The target was the DNA-binding protein StpA from Paracoccaceae.

Target sequence: MTDFNLDGLSLSELKQLEKSVARAITSFEERRKAEARAKVDELARELGYSFEDLAEAAPSRKRSPSVAKYRHPENPELTWSGRGRKPGWIGDALAAGKSLEDFAI

Starting minibinder sequence: SIYKIMALDVIEENVDLVKELIPVAPPSVLREYTILLVSLVPGIEEVDAEGPYEGAEDDMEDLLNQAVPLKKDLKKAVKKYKKENGQ

Predicted structure:
């Protein structure tokens, strides 16, 4: 029986418990990932393939390098596709009153 | 992230079904199913990374959408290829 009364714990005890639970969750997830990788690796080997060969054959996740829509005027290595999280340099520019179209490629 | 959990579920649910096909299915069919399962592993690492690249979750979602019918397709394939092999 693992019942316990959280209301009787001090703040310090609750913080310690929180850290212990977080560590247990991280450990569980890492073990699950390792087991899943092992299962797929074994399956590939049974078919006569290496995991790496099959991973290279998978469709590329980098379908859109041509989707860069915005470029920093001072640093051409800084680009943004317009999707996902805004980079800091975009956020700074918008806060300064600039238009996103000022950076369009 | 929920995408990591979904990807692990797909792997755990479907590896054994692909193994059931090994004695009866053409190698090209086995390779196709296995590539899909293999591709989920690096996707998990990318969505689990600290500071994942832009689009990591979108890419994982695309892979998972390809995997949604996988269990049904594998069960159908087991029946098809066992019947064709007189099993």
């Amino acid at each position: 029986m693992t019942d316990f009364n959280l209301d009787g714990l001090s703040l310090s005890e609750l913080k310690q418990l929180e850290k212990s639970v977080a560590r247990a969750i991280t450990s569980f997830e890492e073990r699950r990932k390792a087991e899943a990788r092992a299962k797929v690796d074994e399956l590939a080997r049974e078919l006569g393939y290496s995991f790496e060969d099959l991973a290279e054959a998978a469709p590329s996740r980098k379908r859109s390098p041509s989707v860069a829509k915005y470029r920093h005027p001072e640093n051409p290595e800084l680009t943004w596709s317009g999707r996902g999280r805004k980079p800091g340099w975009i956020g700074d520019a918008l806060a300064a009153g600039k238009s996103l179209e000022d950076f369009a490629i | 992230s929920i995408y990591k959990i979904m990807a692990l579920d797909v792997i755990e649910e479907n590896v054994d079904l692909v193994k059931e096909l090994i004695p009866v299915a053409p190698p090209s069919v086995l390779r196709e199913y296995t590539i899909l399962l293999v591709s989920l592993v690096p996707g998990i690492e990318e969505v689990d990374a600290e500071g994942p690249y832009e689009g990591a979750e979108d890419d994982m979602e695309d892979l998972l959408n390809q995997a949604v019918p996988l269990k049904k397709d594998l069960k159908k394939a087991v029946k098809k290829y066992k019947k064709e092999n007189g099993q």

Every structure here was predicted, and each effect on binding was computed from those models rather than measured.

## Step 1: L37R

L37, in the binder's second helix, only grazed target V40 and L43. With arginine there, the design came out far behind in the prediction. The variant could not be placed reliably on the target, so its contacts were unknown. A long, charged side chain probably suited this hydrophobic patch poorly. The starting design remained the baseline.

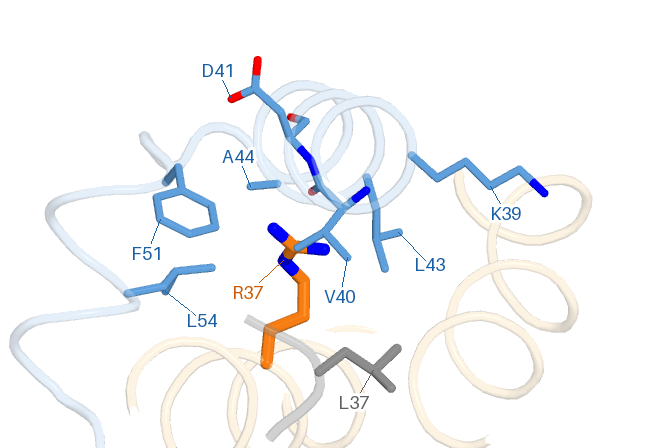
L37R laid onto the earlier design's pose, with the old side chain in gray, the new one in orange, and target K39, V40, D41, L43, A44, F51 and L54 in blue. These views use one predicted model apiece and draw its polar contacts as dashes; the text goes by what most predictions agree on, which may be fewer bonds.

## Step 2: D73N

D73, in binder helix 3, had no consistent contact with the target. Predicted affinity held steady when it became asparagine, and the swap was dropped. N73 made no consistent contact either, though binder V41 picked up target V40. The charge was probably too far from the interface to matter.

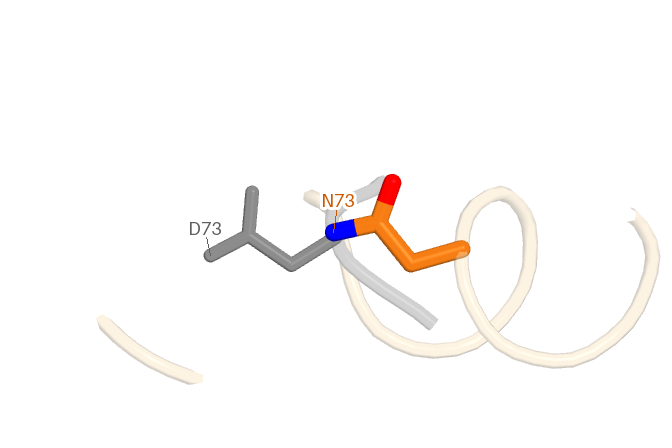
D73N, with no target residue near enough to draw.

## Step 3: R31F

In binder helix 2, R31 rested against target Y49. A phenylalanine here was expected to leave affinity about the same and was not kept. F31 touched target L47 as well as Y49, and binder V41 gained target V40, but binder T34 and I35 lost target L54. The hydrophobic gains and losses may have cancelled.

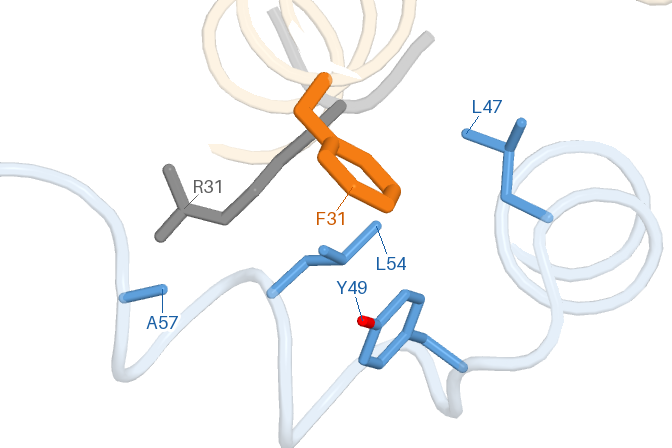
R31F beside target L47, Y49, L54 and A57.

## Step 4: D59P

D59, in binder helix 3, brushed target R61. The proline variant came out level in the prediction, so the baseline stood. P59 lay just within reach of target R63, and the pose shifted. Binder K19 and D48 lost their salt bridges to target E46 and K33, respectively, a cost perhaps offset by D48 escaping the like charge of target E30.

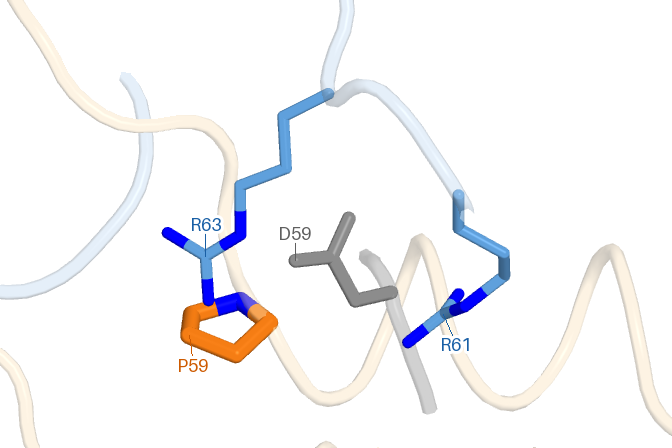
D59P near target R61 and R63.

## Step 5: P42L

P42, in binder helix 2, made only marginal contact with target F51. On swapping it for leucine, predicted affinity increased, and this became the baseline. L42 nestled against target F51 and A55. Binder L37 and V41 gained contact with target V40 as binder I11 lost it, and binder K19 reached target L43. Leucine probably covered hydrophobic surface that proline could not, and its backbone may also have suited the helix better.

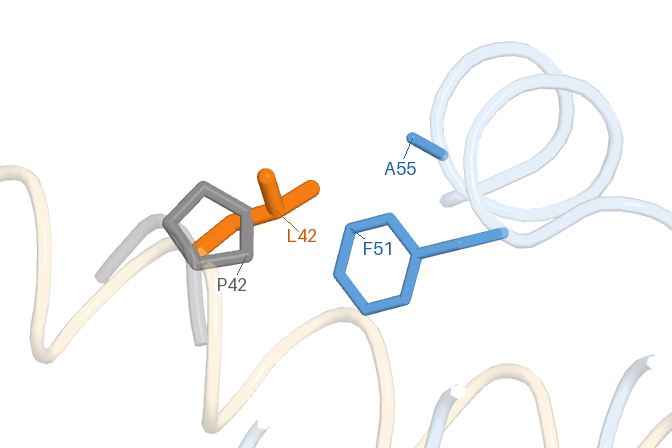
P42L with target F51 and A55, the old binder laid onto the new pose.

## Step 6: L37P

Binder L37 now leaned on target V40. Replacing it with proline made little difference to predicted affinity, and leucine stayed. P37 only skimmed V40, while binder S1 and I5 gained contacts around target E29 and several others along helix 1 lapsed. Leucine thus seemed dispensable, suggesting that arginine's charge or length had been the trouble in step 1.

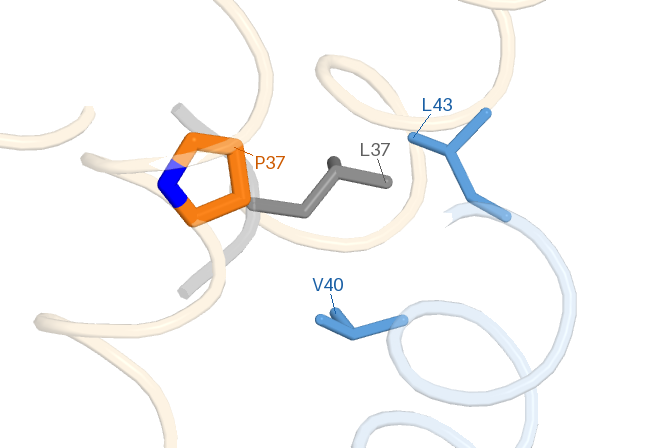
L37P facing target V40 and L43.

## Step 7: V15M

V15, in binder helix 1, lay against target K39 and L43. Methionine came out neither ahead nor behind in the prediction and was set aside. M15 kept both partners and added target V40, but binder K19 lost its contact with target L43 and its salt bridge to target E46. The longer side chain apparently traded contacts without a net benefit.

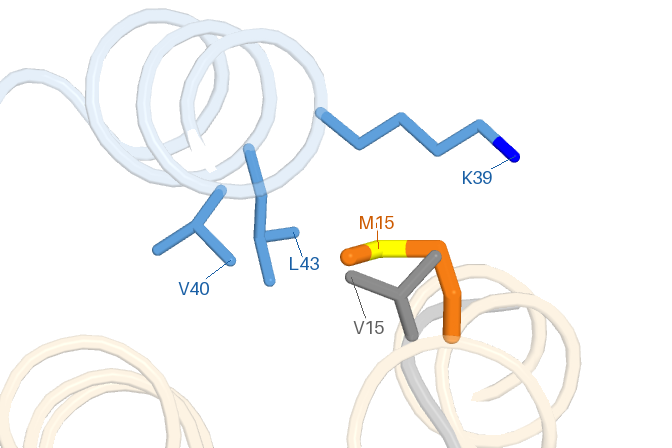
V15M with target K39, V40 and L43, the old binder overlaid on the new pose.

## Step 8: N14S

N14, also in binder helix 1, had no stable partner on the target. The serine variant came out ahead in the prediction, making P42L+N14S the baseline.

S14 had no stable partner either. Elsewhere, binder S1 gained a backbone hydrogen bond to target E29, and binder K4 and I5 settled against target E29 and F28, respectively. Binder I11, E12 and K19 lost packing with target A36, R32 and L43, in that order. Helix 1 may have seated differently, but similar changes had brought no benefit in step 6, so the contacts did not explain the gain.

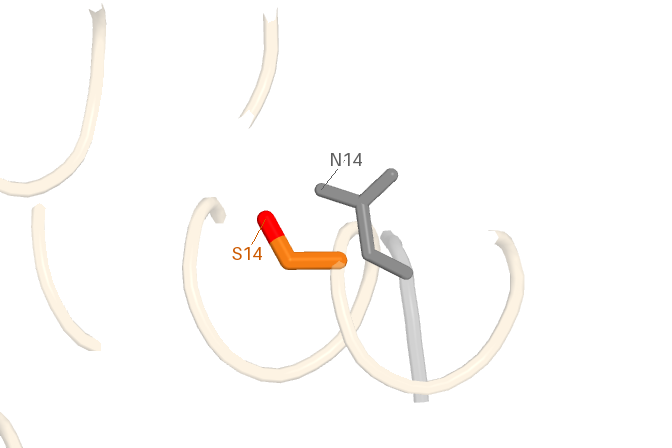
N14S, with no target residue within drawing range.

## Step 9: E12K

E12, in binder helix 1, formed a salt bridge with target R32, touched target A36 and K39, and sat near the like charge of target E35. Reversing its charge left predicted affinity essentially unchanged, and glutamate was retained. K12 kept the A36 and K39 contacts and bridged to E35, but now had R32 as a like-charged neighbor. Attraction and repulsion probably just changed places.

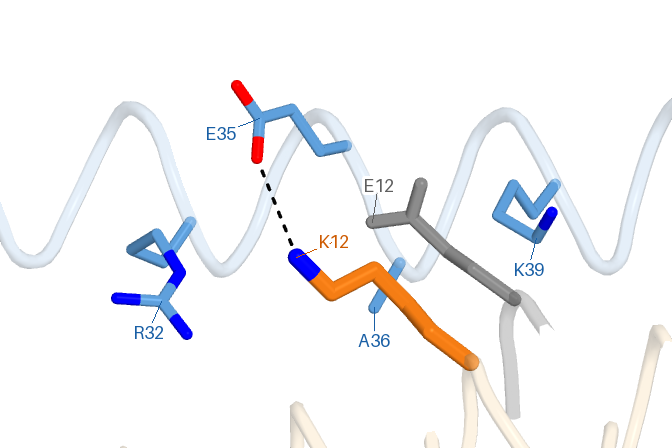
E12K among target R32, E35, A36 and K39.

## Step 10: I2E

I2, at the start of binder helix 1, did not reliably touch the target. Glutamate was expected neither to enhance nor to reduce affinity and was not carried forward. E2 also stayed clear of the target, which likely explained the tolerance. Far along the chain, binder Q66 gained a hydrogen bond to target R61.

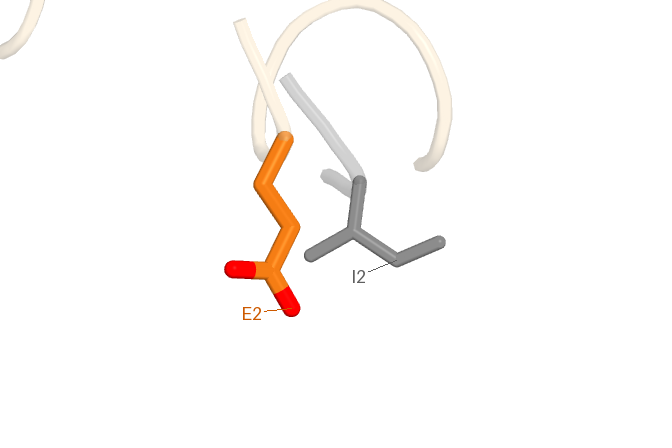
I2E, with no target residue close enough to show.

## Step 11: V15Q

In the current baseline, binder V15 contacted target K39, V40 and L43. Glutamine tied with valine in the prediction, and the baseline held. Q15 kept K39 and L43 but lost V40, and the salt bridge to target K39 passed from binder D16 to binder E12. Like methionine, glutamine may have offered enough aliphatic surface for this partly polar site.

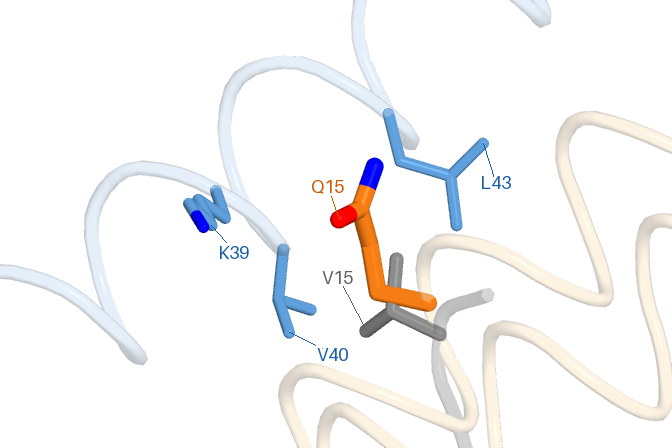
V15Q next to target K39, V40 and L43.

## Step 12: V18Y

V18, in binder helix 1, sat against target L43. Predicted affinity hardly moved with tyrosine, which was not adopted. Y18 still met L43. Binder L8 and E12 lost target A36, while binder V38 gained target V40 and binder R31 hydrogen-bonded to target Y49. There seemed to be room for the ring, but it found no new partner.

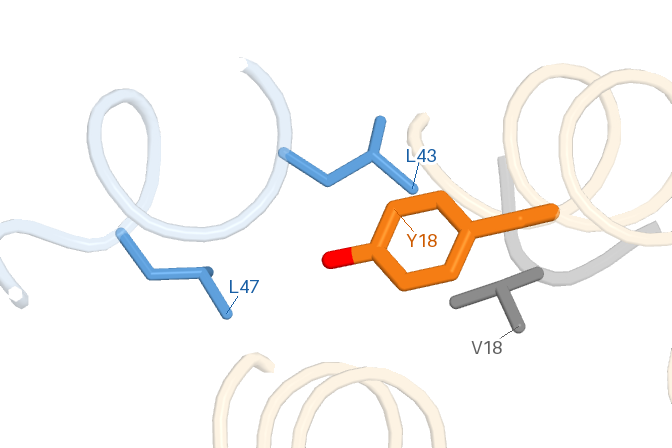
V18Y alongside target L43 and L47.

## Step 13: T34K

T34, in binder helix 2, was tucked among target L43, A44 and L54. With lysine in its place, predicted affinity decreased sharply, and the swap was rejected. K34 hydrogen-bonded to the backbone of target L43 and touched L43 and L47, but no longer A44 or L54. Binder I22 also lost target E46 and L47. A long, charged residue probably could not fit threonine's snug hydrophobic niche and disturbed the packing nearby.

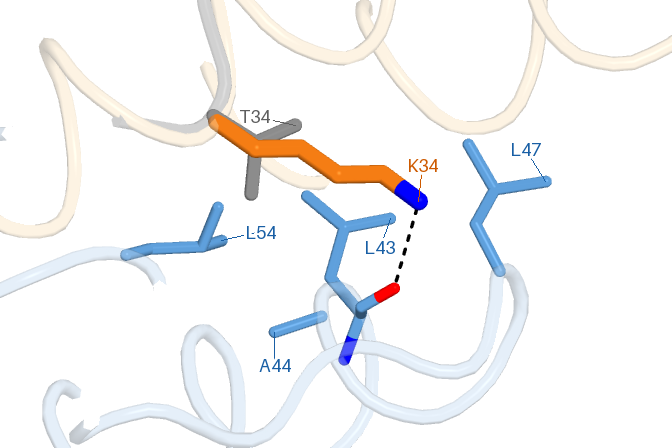
T34K amid target L43, A44, L47 and L54.

## Step 14: E12Q

Binder E12, paired with target R32 and close to target E35, was changed to neutral glutamine. The variant came out even with the baseline in the prediction and was left behind. Q12 contacted target E35, A36 and K39 without a salt bridge, and binder E50 gained one with target R63. Removing an attraction together with a repulsion likely cost little.

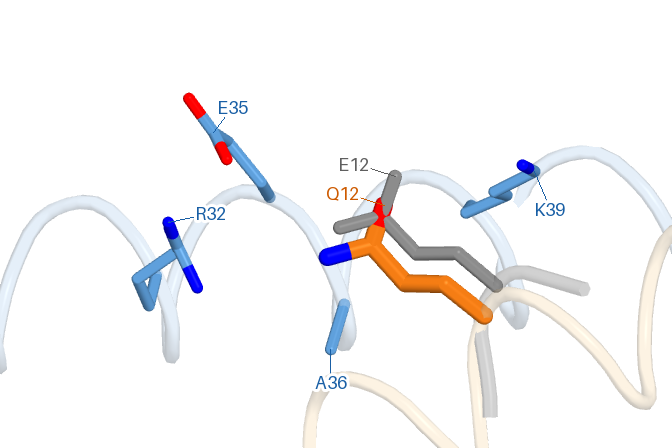
E12Q with target R32, E35, A36 and K39.

## Step 15: E46W

The binder's E46, in helix 2, made glancing contact with target R61. Tryptophan brought no clear change in predicted affinity, so the baseline stayed. W46 lay against target R63. Aromatic rings can pair well with arginine, but this partner sat in a loop, where a contact may have been too exposed or mobile to add much.

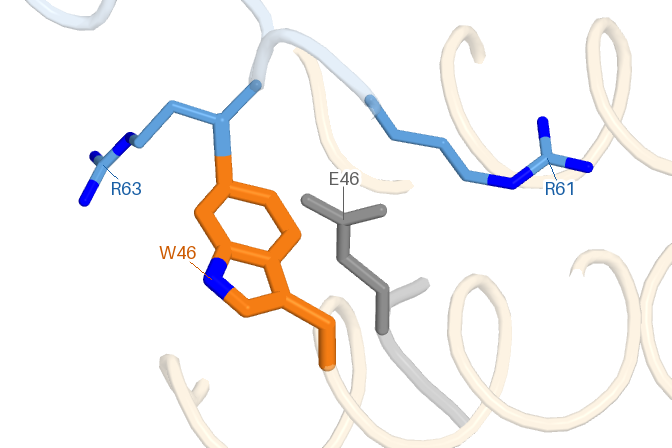
E46W near target R61 and R63.

## Step 16: L30M

L30, in binder helix 2, touched target L47. Methionine was expected to give much the same affinity and was not taken up. M30 kept the L47 contact, and no other contact changed. One flexible hydrophobic side chain apparently stood in for another.

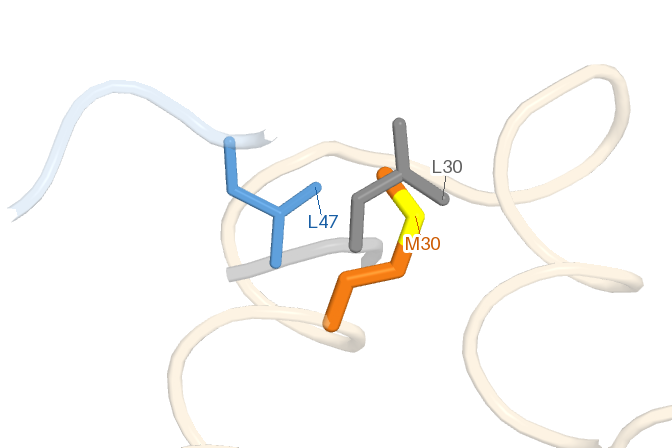
L30M against target L47.

## Step 17: L30V

The same binder leucine, beside target L47, was shortened to valine. Predicted affinity again stayed level, and L30 remained. V30 still reached L47, as binder T34 now did too, while binder I22 lost target E46. Taken with methionine, this suggested that hydrophobic residues of several sizes could serve here.

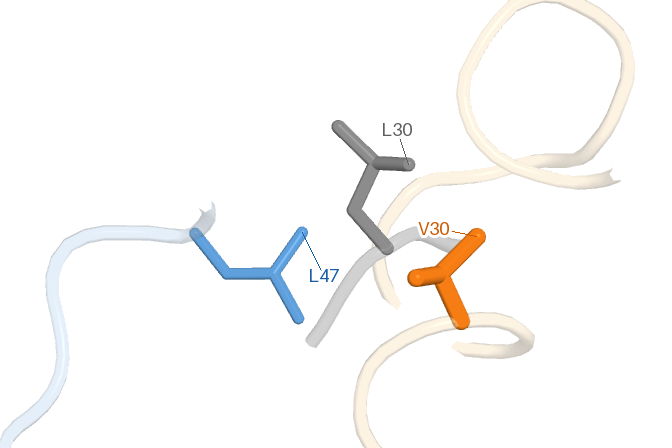
L30V beside target L47.

## Step 18: D16E

D16, in binder helix 1, formed a salt bridge with target K39. Lengthening it to glutamate produced a draw in the prediction, leaving the baseline in place. E16 had no lasting target contact, but binder E12 took over the bridge to K39, which may have covered the loss.

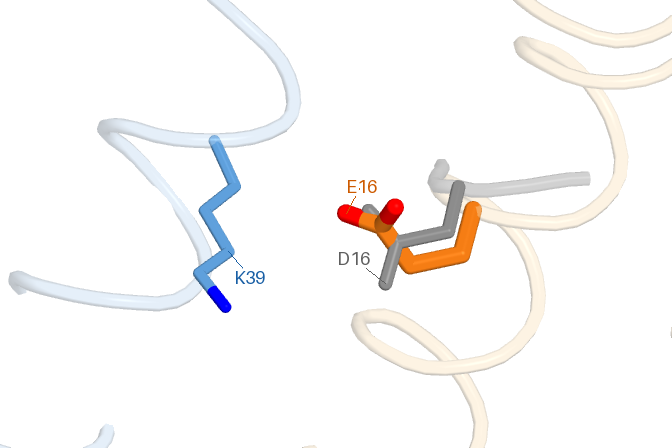
D16E near target K39.

## Step 19: E12R

Binder E12, with its salt bridge to target R32, was swapped for arginine. Predicted affinity neither rose nor fell appreciably, and the swap was not kept. R12 touched target E35, A36 and K39 and lay near the like charge of R32. Every residue tried here kept A36 and K39, so packing may have mattered more than charge. The hydrogen bond from binder Q66 to target R61 appeared, as it had with several unrelated neutral swaps.

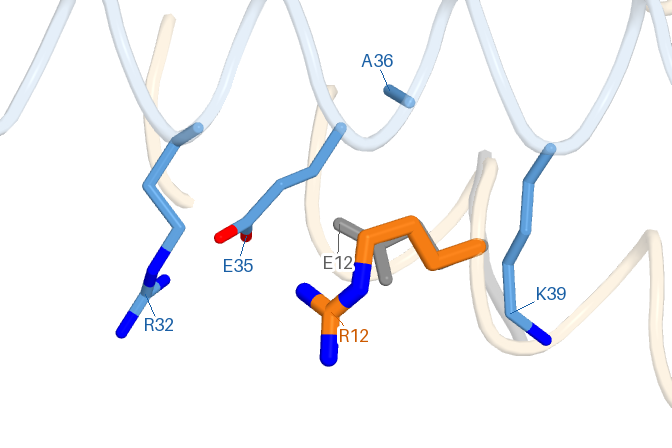
E12R among target R32, E35, A36 and K39.

## The resulting design

The best design overall was P42L+N14S, which came out far ahead of the start in the prediction and had a confidently modelled interface.

Final sequence: SIYKIMALDVIEESVDLVKELIPVAPPSVLREYTILLVSLVLGIEEVDAEGPYEGAEDDMEDLLNQAVPLKKDLKKAVKKYKKENGQ

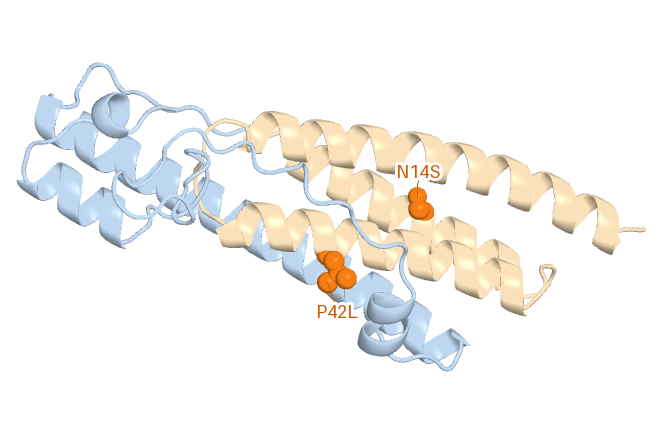
The whole final complex, with the target in pale blue, the binder in pale orange, and the side chains from P42L+N14S as orange spheres.

The predictions favored a binder whose first two helices covered the target's hydrophobic stretch from V40 to A58. Binder V15, V18, I22 and L30 lay along target V40, L43 and L47, while binder T34, I35, V38, V41 and L42 extended the cover over target A44, F51, L54 and A55. Leucine was favored over proline at binder position 42, and compact threonine over lysine at 34. Serine was favored over asparagine at 14, for no evident reason. Position 30 accepted each hydrophobic residue tried, 15 accepted methionine or glutamine, and 18 and 31 accepted aromatic rings.

Around this core, the models paired binder K4 with target E29, and the binder's acidic D9, D16, E45, D48 and D59 with target R32, K39, R37, K33 and R83, respectively. Binder position 12, between opposite target charges, tolerated long acidic, neutral or basic side chains, and extra peripheral contacts alone tended not to raise predicted affinity. What the predictions argued against was a long, positively charged residue at binder position 34 or 37, facing the target's hydrophobic surface.